The surface this binder covers is a strip of helix plus the loops beside it. The target is a bacterial cytochrome c domain-containing protein, and the strip runs along target residues A166, S167, K169, A170, H171, E173 and K174, with R159 on a helix nearby. Loop residues P49, K51, L52, D53, Y57, A163 and N164 complete the site. It is a mixed surface: small alanines that a greasy side chain can rest on, polar S167, H171 and N164, and charged lysines and a glutamate at the far end.

Residues are numbered sequentially along each chain as shown, so the nanobody positions do not follow an antibody numbering scheme.

Target sequence: MKKTAIAVIALTLFAAAGTSLRAGEAAKSAAELEKEKAMKEPFANDLGPDKLDVSAYPKEAQEGYKALQAKCTVCHTASRPLNSQFVEADGKDAGARDANAAKMMKEDADYAKSKFVWQLEGGIWQRYVKRMMNKPGCTVTKDDGKKIWTFLAHDSRARKTGANKASWKAHREKLLADFKAKFPKRYEELYAEKH

Starting binder, a nanobody: QVQLQESGGGLVQAGGSLRLSCAASGNINSNYFVGWYRQAPGKEREFVAGIISEFTVYADSVKGRFTISRDNAKNTVYLQMNSLKPEDTAVYYCAAFNFTTLNNYWGQGTQVTVSS

The two are predicted to dock like this:
Amino acid sequence: MKKTAIAVIALTLFAAAGTSLRAGEAAKSAAELEKEKAMKEPFANDLGPDKLDVSAYPKEAQEGYKALQAKCTVCHTASRPLNSQFVEADGKDAGARDANAAKMMKEDADYAKSKFVWQLEGGIWQRYVKRMMNKPGCTVTKDDGKKIWTFLAHDSRARKTGANKASWKAHREKLLADFKAKFPKRYEELYAEKH
Amino acid sequence: QVQLQESGGGLVQAGGSLRLSCAASGNINSNYFVGWYRQAPGKEREFVAGIISEFTVYADSVKGRFTISRDNAKNTVYLQMNSLKPEDTAVYYCAAFNFTTLNNYWGQGTQVTVSS
Repeated sequence: MKKTAIAVIALTLFAAAGTSLRAGEAAKSAAELEKEKAMKEPFANDLGPDKLDVSAYPKEAQEGYKALQAKCTVCHTASRPLNSQFVEADGKDAGARDANAAKMMKEDADYAKSKFVWQLEGGIWQRYVKRMMNKPGCTVTKDDGKKIWTFLAHDSRARKTGANKASWKAHREKLLADFKAKFPKRYEELYAEKH
Repeated sequence: QVQLQESGGGLVQAGGSLRLSCAASGNINSNYFVGWYRQAPGKEREFVAGIISEFTVYADSVKGRFTISRDNAKNTVYLQMNSLKPEDTAVYYCAAFNFTTLNNYWGQGTQVTVSS
């Protein structure tokens, strides 16, 4: 079920293909095909800003932002992760993050019921970064990956929850409305509720 | 740098109406989220209504009674409050948030008092 803009990095399956590219340039062609597929399958996220002023963030998060801008845009724009509904709860390990995610949804039902505005999980950005690192043509090192994860997780809490809950809700809902107007068929695939 | 000035607060009887204005200086064009928040005595500040470009959002407690709107020529955001109830009594604050610079700006607030 592809209801999320996880960018299910999806391993964008070559639907027609089952067939591999024949040429001896397969690795290069695979990376180019991945980018072409990503750009042909837009998400509401893509309509949002592609830059942030992160000067007030912790230093490691600032480093992660720079790495994201330099290395993660091979397959899609920075708008895609920066405007995602993903929120990663805080915690010193996976169990603590999962527990904190559950606590947040218990204390504020909006986080549980507005899945296209907030998708709150303890490991959602960690999994995103791992999938991104496995894409053809990705140059993100393990150390870069940790910094990118640090940035994405911190940013998702800072901009999307707490005092910024209402502004984030308005932002996401505007992106979804604009996306519905621009790409109605794709909107139905990704964001319409099924009955 | 943005400065916000609220006006239009006052005393009104239950069932009445008020219109709040938030006049802005500086660059609060269509890329800002502009929101109304309120704080009643002894309570935490809560969101009321917001606007970005032409898109509007409302707290559940005010849907159908309050309307937010923007006049770009006057660089001003309005909150039309109808069917006012005593529980709407609060200091109302205007705030502006830029999604790329992450700056927040707040006005000084305007008192709304709804008597029964």

Everything here, structures and binding outcomes alike, was computed, and nothing was measured in a lab.

In the starting model, binder F33 (CDR1) rested on target A166, S167 and A170, with framework F47 also on A166. From CDR2, I52 and V57 touched A170, I52 also reached K174, and F55 reached E173, K174 and A177. From CDR3, F97 sat on S167, F99 on S167 and H171, and L102 on Y57 and R159. T100 packed against P49 and paired backbone to backbone with D53. Each candidate below was compared with the reference, meaning the best design so far.

The first candidate carried F99Q in CDR3, and its predicted effect was positive, so it became the reference. F99 had packed on target S167 and H171. Q99 still packed on H171 and also formed hydrogen bonds with both residues. A likely reason is that a polar amide suits these two polar neighbors better than a purely greasy ring does.

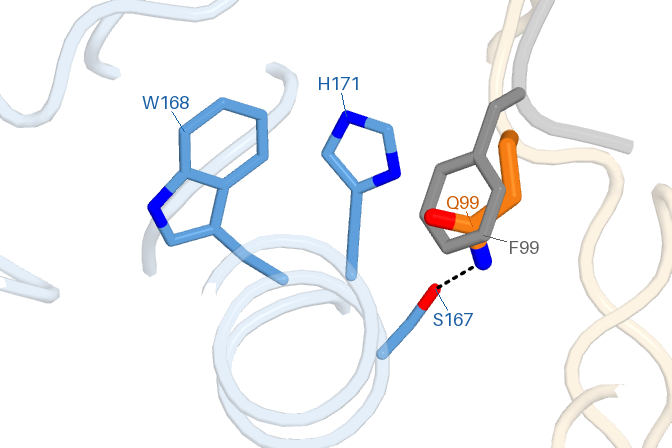
Close-up of F99Q, with the old side chain in gray, the new one in orange and target residues S167, W168 and H171 in blue. Each close-up shows one of several predicted models, with close polar atoms joined by dashes; the text counts only contacts that most of the models share.

Next came F33S in CDR1, which was predicted to weaken binding greatly; the reference stayed put. F33 had covered target A166, S167 and A170, and with serine there the model gave no reliable placement of the binder. Serine is small and polar, so it probably could not replace the greasy contact that the ring made with the two alanines.

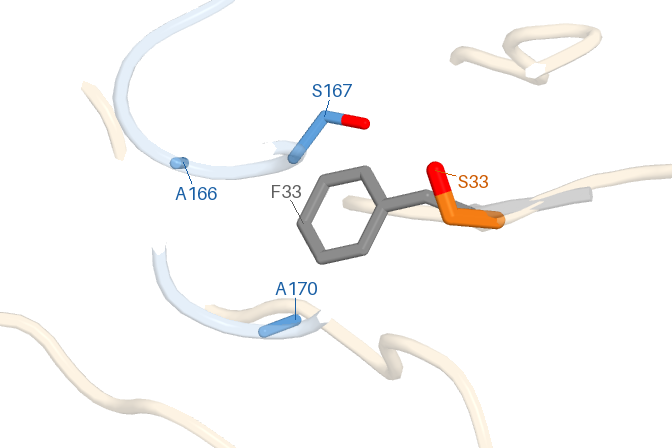
Close-up of F33S, the variant laid onto the earlier design's pose, with target residues A166, S167 and A170.

At the same position, F33V was also expected to reduce affinity by a wide margin, and it was not carried forward. Valine is greasy, unlike serine, yet the contacts with target A166, S167 and A170 again gave way to an unreliable placement. Greasiness alone was apparently not enough here, and the smaller size of valine is the plausible shortfall.

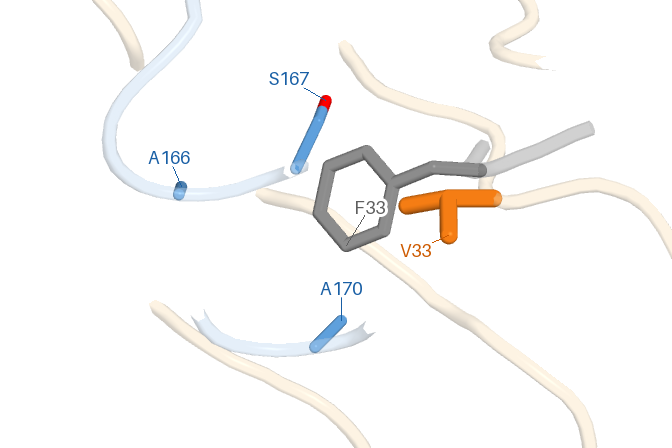
Close-up of F33V, with target residues A166, S167 and A170.

The S53Y candidate changed a CDR2 residue at the edge of the contact. Its predicted effect was negative, though not drastically so, and the reference was kept. S53 had only grazed target K174, and Y53 did no more than that despite its much larger side chain. The extra bulk bought no visible contact, but the contacts do not show why the prediction actually fell.

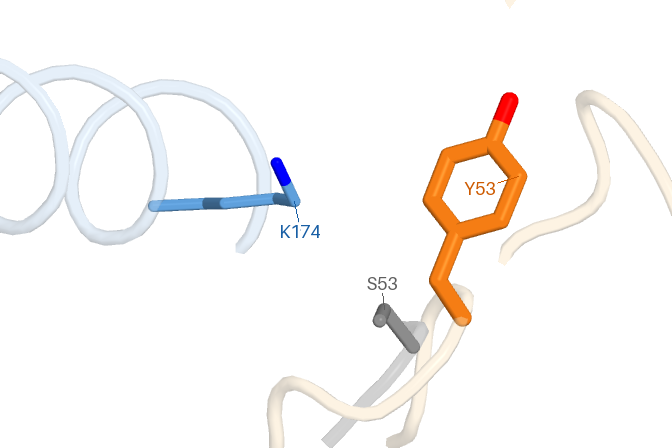
Close-up of S53Y, with target residue K174.

With F97L in CDR3, predicted affinity decreased, and the change was dropped. F97 had packed on target S167, whereas L97 made only marginal contact with S167 and N164. Elsewhere, binder T101 lost its packing on D53. Leucine has no aromatic ring, which may be why it covered this spot less well.

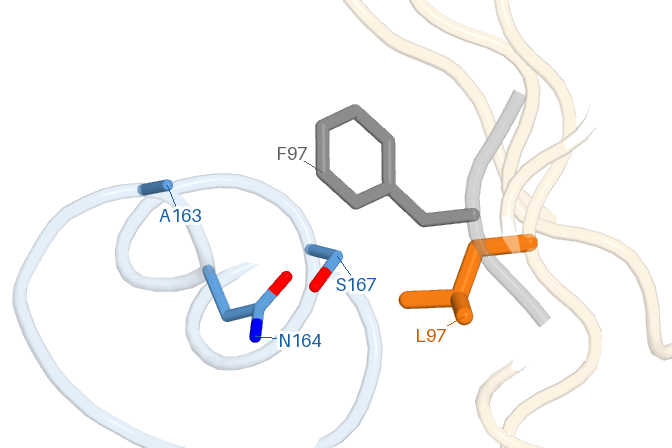
Close-up of F97L, with target residues A163, N164 and S167.

F55M, in CDR2, was predicted to weaken binding severely, leaving the reference unchanged. F55 had packed on target E173 and K174, and the methionine version had no dependable placement. Methionine is greasy but flexible, so one possible reading is that it was harder to hold in place over this charged end of the helix than a rigid ring.

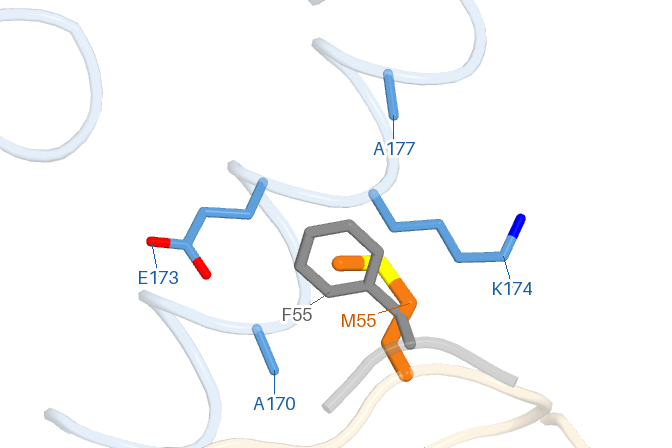
Close-up of F55M, with target residues A170, E173, K174 and A177.

N104D swapped a neutral amide in CDR3 for a negatively charged acid of nearly the same size. The modelled interface deteriorated sharply, and the change was rejected. N104 had made just a glancing contact with target N164, and the aspartate version could not be placed with any confidence. Charge is the main thing that differs, but the contacts do not explain such a large drop.

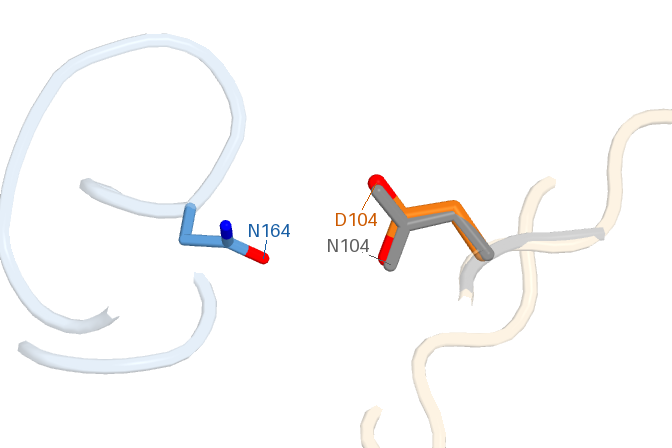
Close-up of N104D, the variant laid onto the earlier design's pose, with target residue N164.

Back at position 55, the F55L candidate was expected to reduce affinity strongly, so F55 stayed. The phenylalanine had packed on both target E173 and K174; the leucine kept only K174. Losing part of the contact with this end of the helix may account for some of the drop.

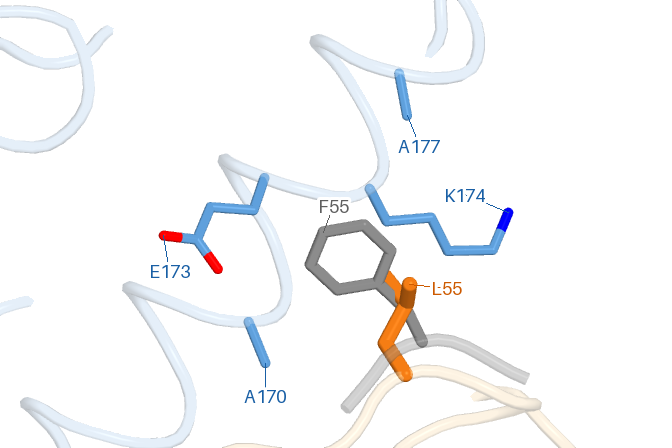
Close-up of F55L, with target residues A170, E173, K174 and A177.

F97Y returned to the CDR3 position where leucine had been tried. It was predicted to strengthen binding and became the new reference. F97 had packed on target S167, and Y97 packed on both S167 and N164. This came at a price, since the earlier hydrogen bond from Q99 to S167 and the packing of T101 on D53 were no longer seen. Tyrosine keeps the ring and adds a polar hydroxyl, which plausibly suits a spot lined by serine and asparagine.

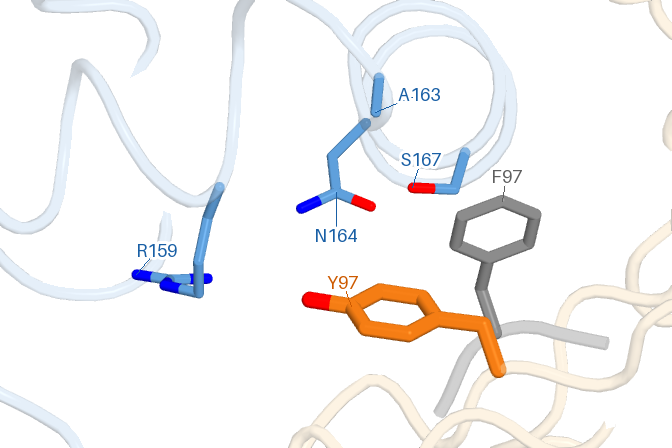
Close-up of F97Y, with target residues R159, A163, N164 and S167.

Then L102V trimmed a greasy CDR3 side chain, and predicted affinity decreased by a large amount; the reference held. L102 had packed on target Y57 and R159. V102 kept Y57 but touched A158 instead of R159, and the hydrogen bond from the Q99 side chain to the backbone of S167, present in the reference model, also disappeared. Valine is shorter than leucine, which may be why it lost R159.

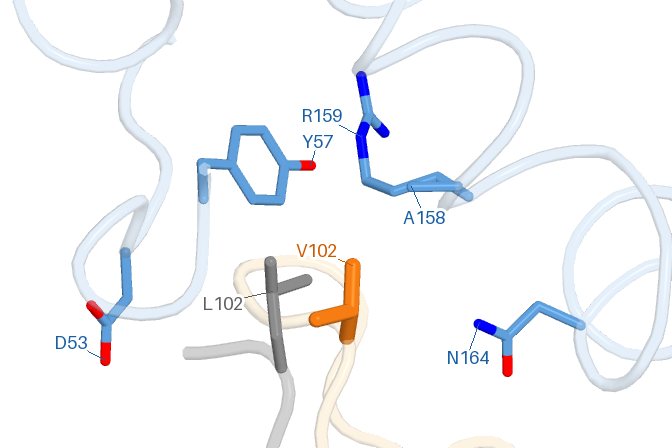
Close-up of L102V, with target residues D53, Y57, A158, R159 and N164.

V57R put a long, positively charged side chain in CDR2, and its predicted effect was strongly negative. The reference was retained. V57 had packed on target A166, K169 and A170, but in the new model the binder sat differently on the target. There R57 formed a salt bridge with E34 while lying close to K37, which has the same charge. A positive charge was probably a poor fit beside K169 at the original site, and the new salt bridge did not make up for the move.

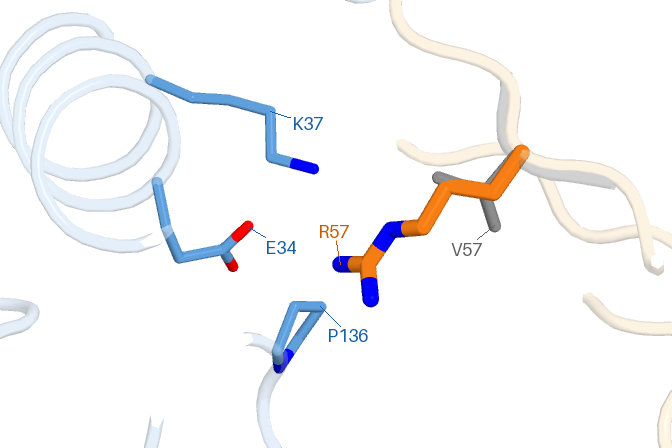
Close-up of V57R, the old binder laid onto the new pose, with target residues E34, K37 and P136.

F55L was tried again, this time alongside Y97. It was once more predicted to weaken binding greatly, and the reference did not change. F55 had packed on target E173, K174 and A177; L55 held on to E173 and K174 but lost A177. Contact was again reduced, although the loss of one alanine looks modest beside the size of the predicted drop.

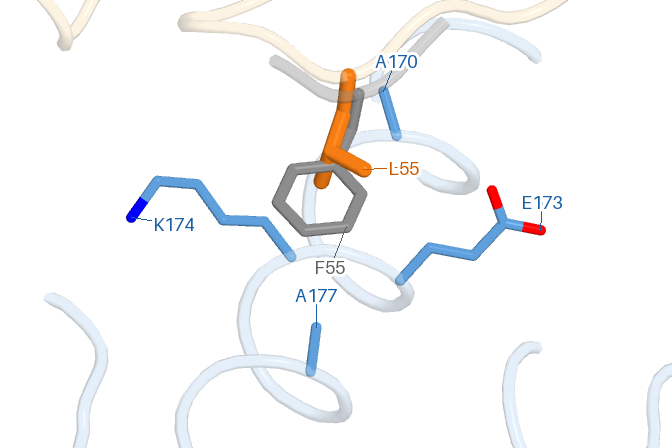
Close-up of F55L in the later reference, with target residues A170, E173, K174 and A177.

The F55I candidate placed leucine's isomer at the same CDR2 position. Here the modelled interface improved, and I55 was carried forward. Like leucine, isoleucine gave up target A177 and kept E173 and K174, but it also packed on A170. Since the two side chains are about equal in size and greasiness, the difference presumably lies in shape: isoleucine branches closer to the backbone.

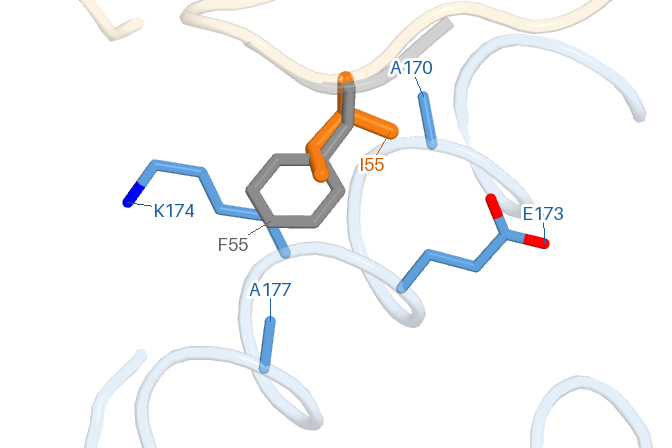
Close-up of F55I, with target residues A170, E173, K174 and A177.

Y97F then removed the tyrosine hydroxyl in the presence of I55. The candidate was expected to reduce affinity substantially, so Y97 remained. Y97 had packed on target N164 and S167, while F97 only skimmed A163, N164 and S167. Binder Y37 gained a hydrogen bond to the backbone of A163, but I52 lost A170 and S53 lost K174. The result agrees with the earlier gain from F97Y, and the hydroxyl is the only group that differs.

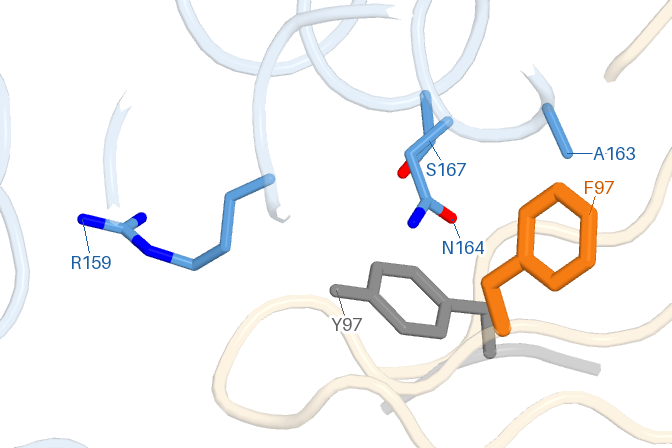
Close-up of Y97F, with target residues R159, A163, N164 and S167.

For Y97W, the prediction was again much weaker binding, and the reference carried on as it was. The packing of Y97 on target N164 and S167 was replaced by a placement too uncertain to trust. Tryptophan is aromatic too, but its double ring is bulkier, and it may simply have been too large for this spot.

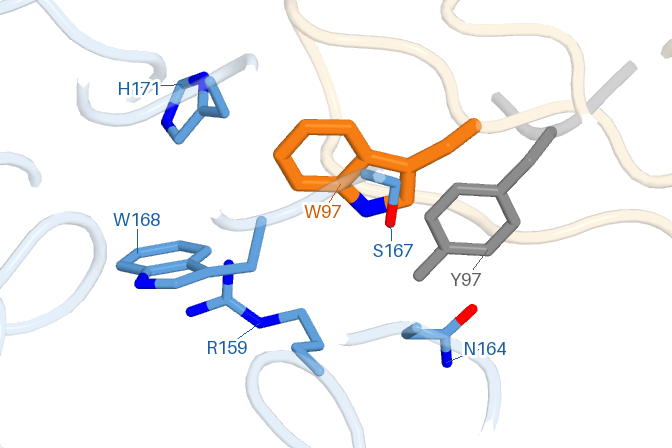
Close-up of Y97W, with target residues R159, N164, S167, W168 and H171.

I52L, in CDR2, was predicted to strengthen binding, and it replaced the reference. I52 had packed on target A170 alone, whereas L52 reached A170, H171 and K174. Both side chains are greasy and about equal in size, so the different branching of leucine is the likeliest reason for the wider contact.

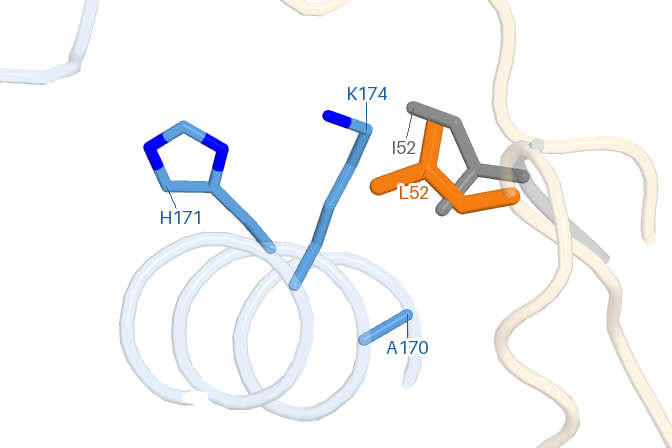
Close-up of I52L, with target residues A170, H171 and K174.

Q99Y went back to the CDR3 position where glutamine had replaced phenylalanine. Predicted affinity decreased, and Q99 was kept. The glutamine side chain had hydrogen-bonded to the backbone of target S167 and packed on H171. Y99 kept the packing on H171 but not the hydrogen bond. Losing that polar contact is a reasonable explanation, and it fits the earlier gain from F99Q.

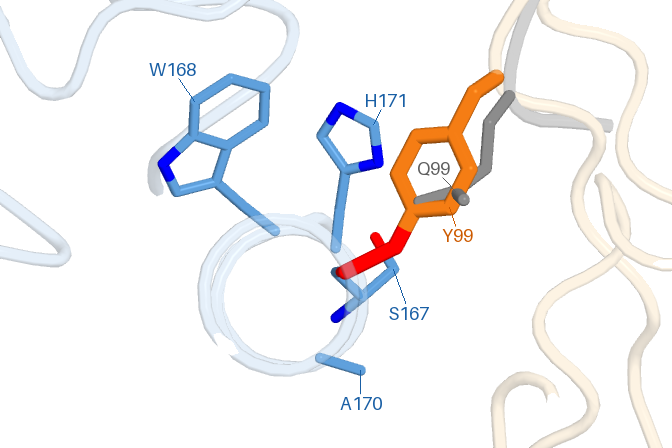
Close-up of Q99Y, with target residues S167, W168, A170 and H171.

The overall best was therefore the design carrying I52L/F55I/F97Y/F99Q, predicted to bind far better than the starting nanobody, with a confidently modelled interface.

Final binder: QVQLQESGGGLVQAGGSLRLSCAASGNINSNYFVGWYRQAPGKEREFVAGILSEITVYADSVKGRFTISRDNAKNTVYLQMNSLKPEDTAVYYCAAYNQTTLNNYWGQGTQVTVSS

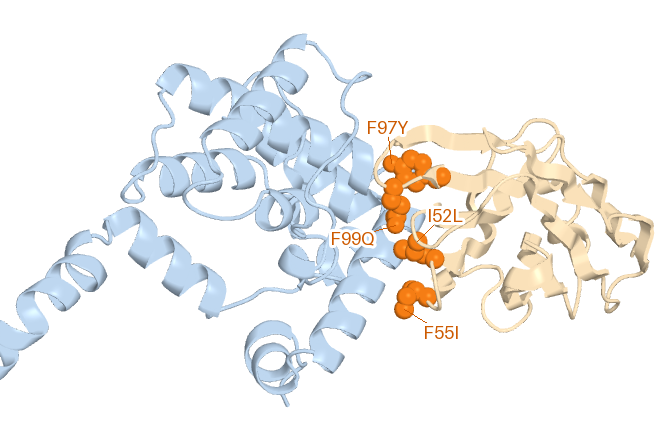
The whole final complex, with the target in pale blue, the binder in pale orange and the side chains that differ from the start as orange spheres.

What does this target want from a binder? The predictions favor a large aromatic at 33, where phenylalanine covers A166, S167 and A170 and neither serine nor valine could stand in. On the CDR2 side they favor greasy side chains of the right shape: leucine at 52, isoleucine at 55 and valine at 57. Leucine and methionine did poorly at 55, though every substitute there was judged against phenylalanine, not directly against isoleucine. Arginine at 57 is best avoided, as is extra bulk at 53.

In CDR3, the predictions favor tyrosine at 97, beside N164 and S167, over phenylalanine, leucine or tryptophan. They favor glutamine at 99, which can hydrogen-bond to S167 while resting on H171, and leucine at 102 against Y57 and R159. A negative charge at 104 looks harmful for reasons the contacts leave open. F47 and T100 also touch the target in the final model, but neither was varied, so their importance remains untested.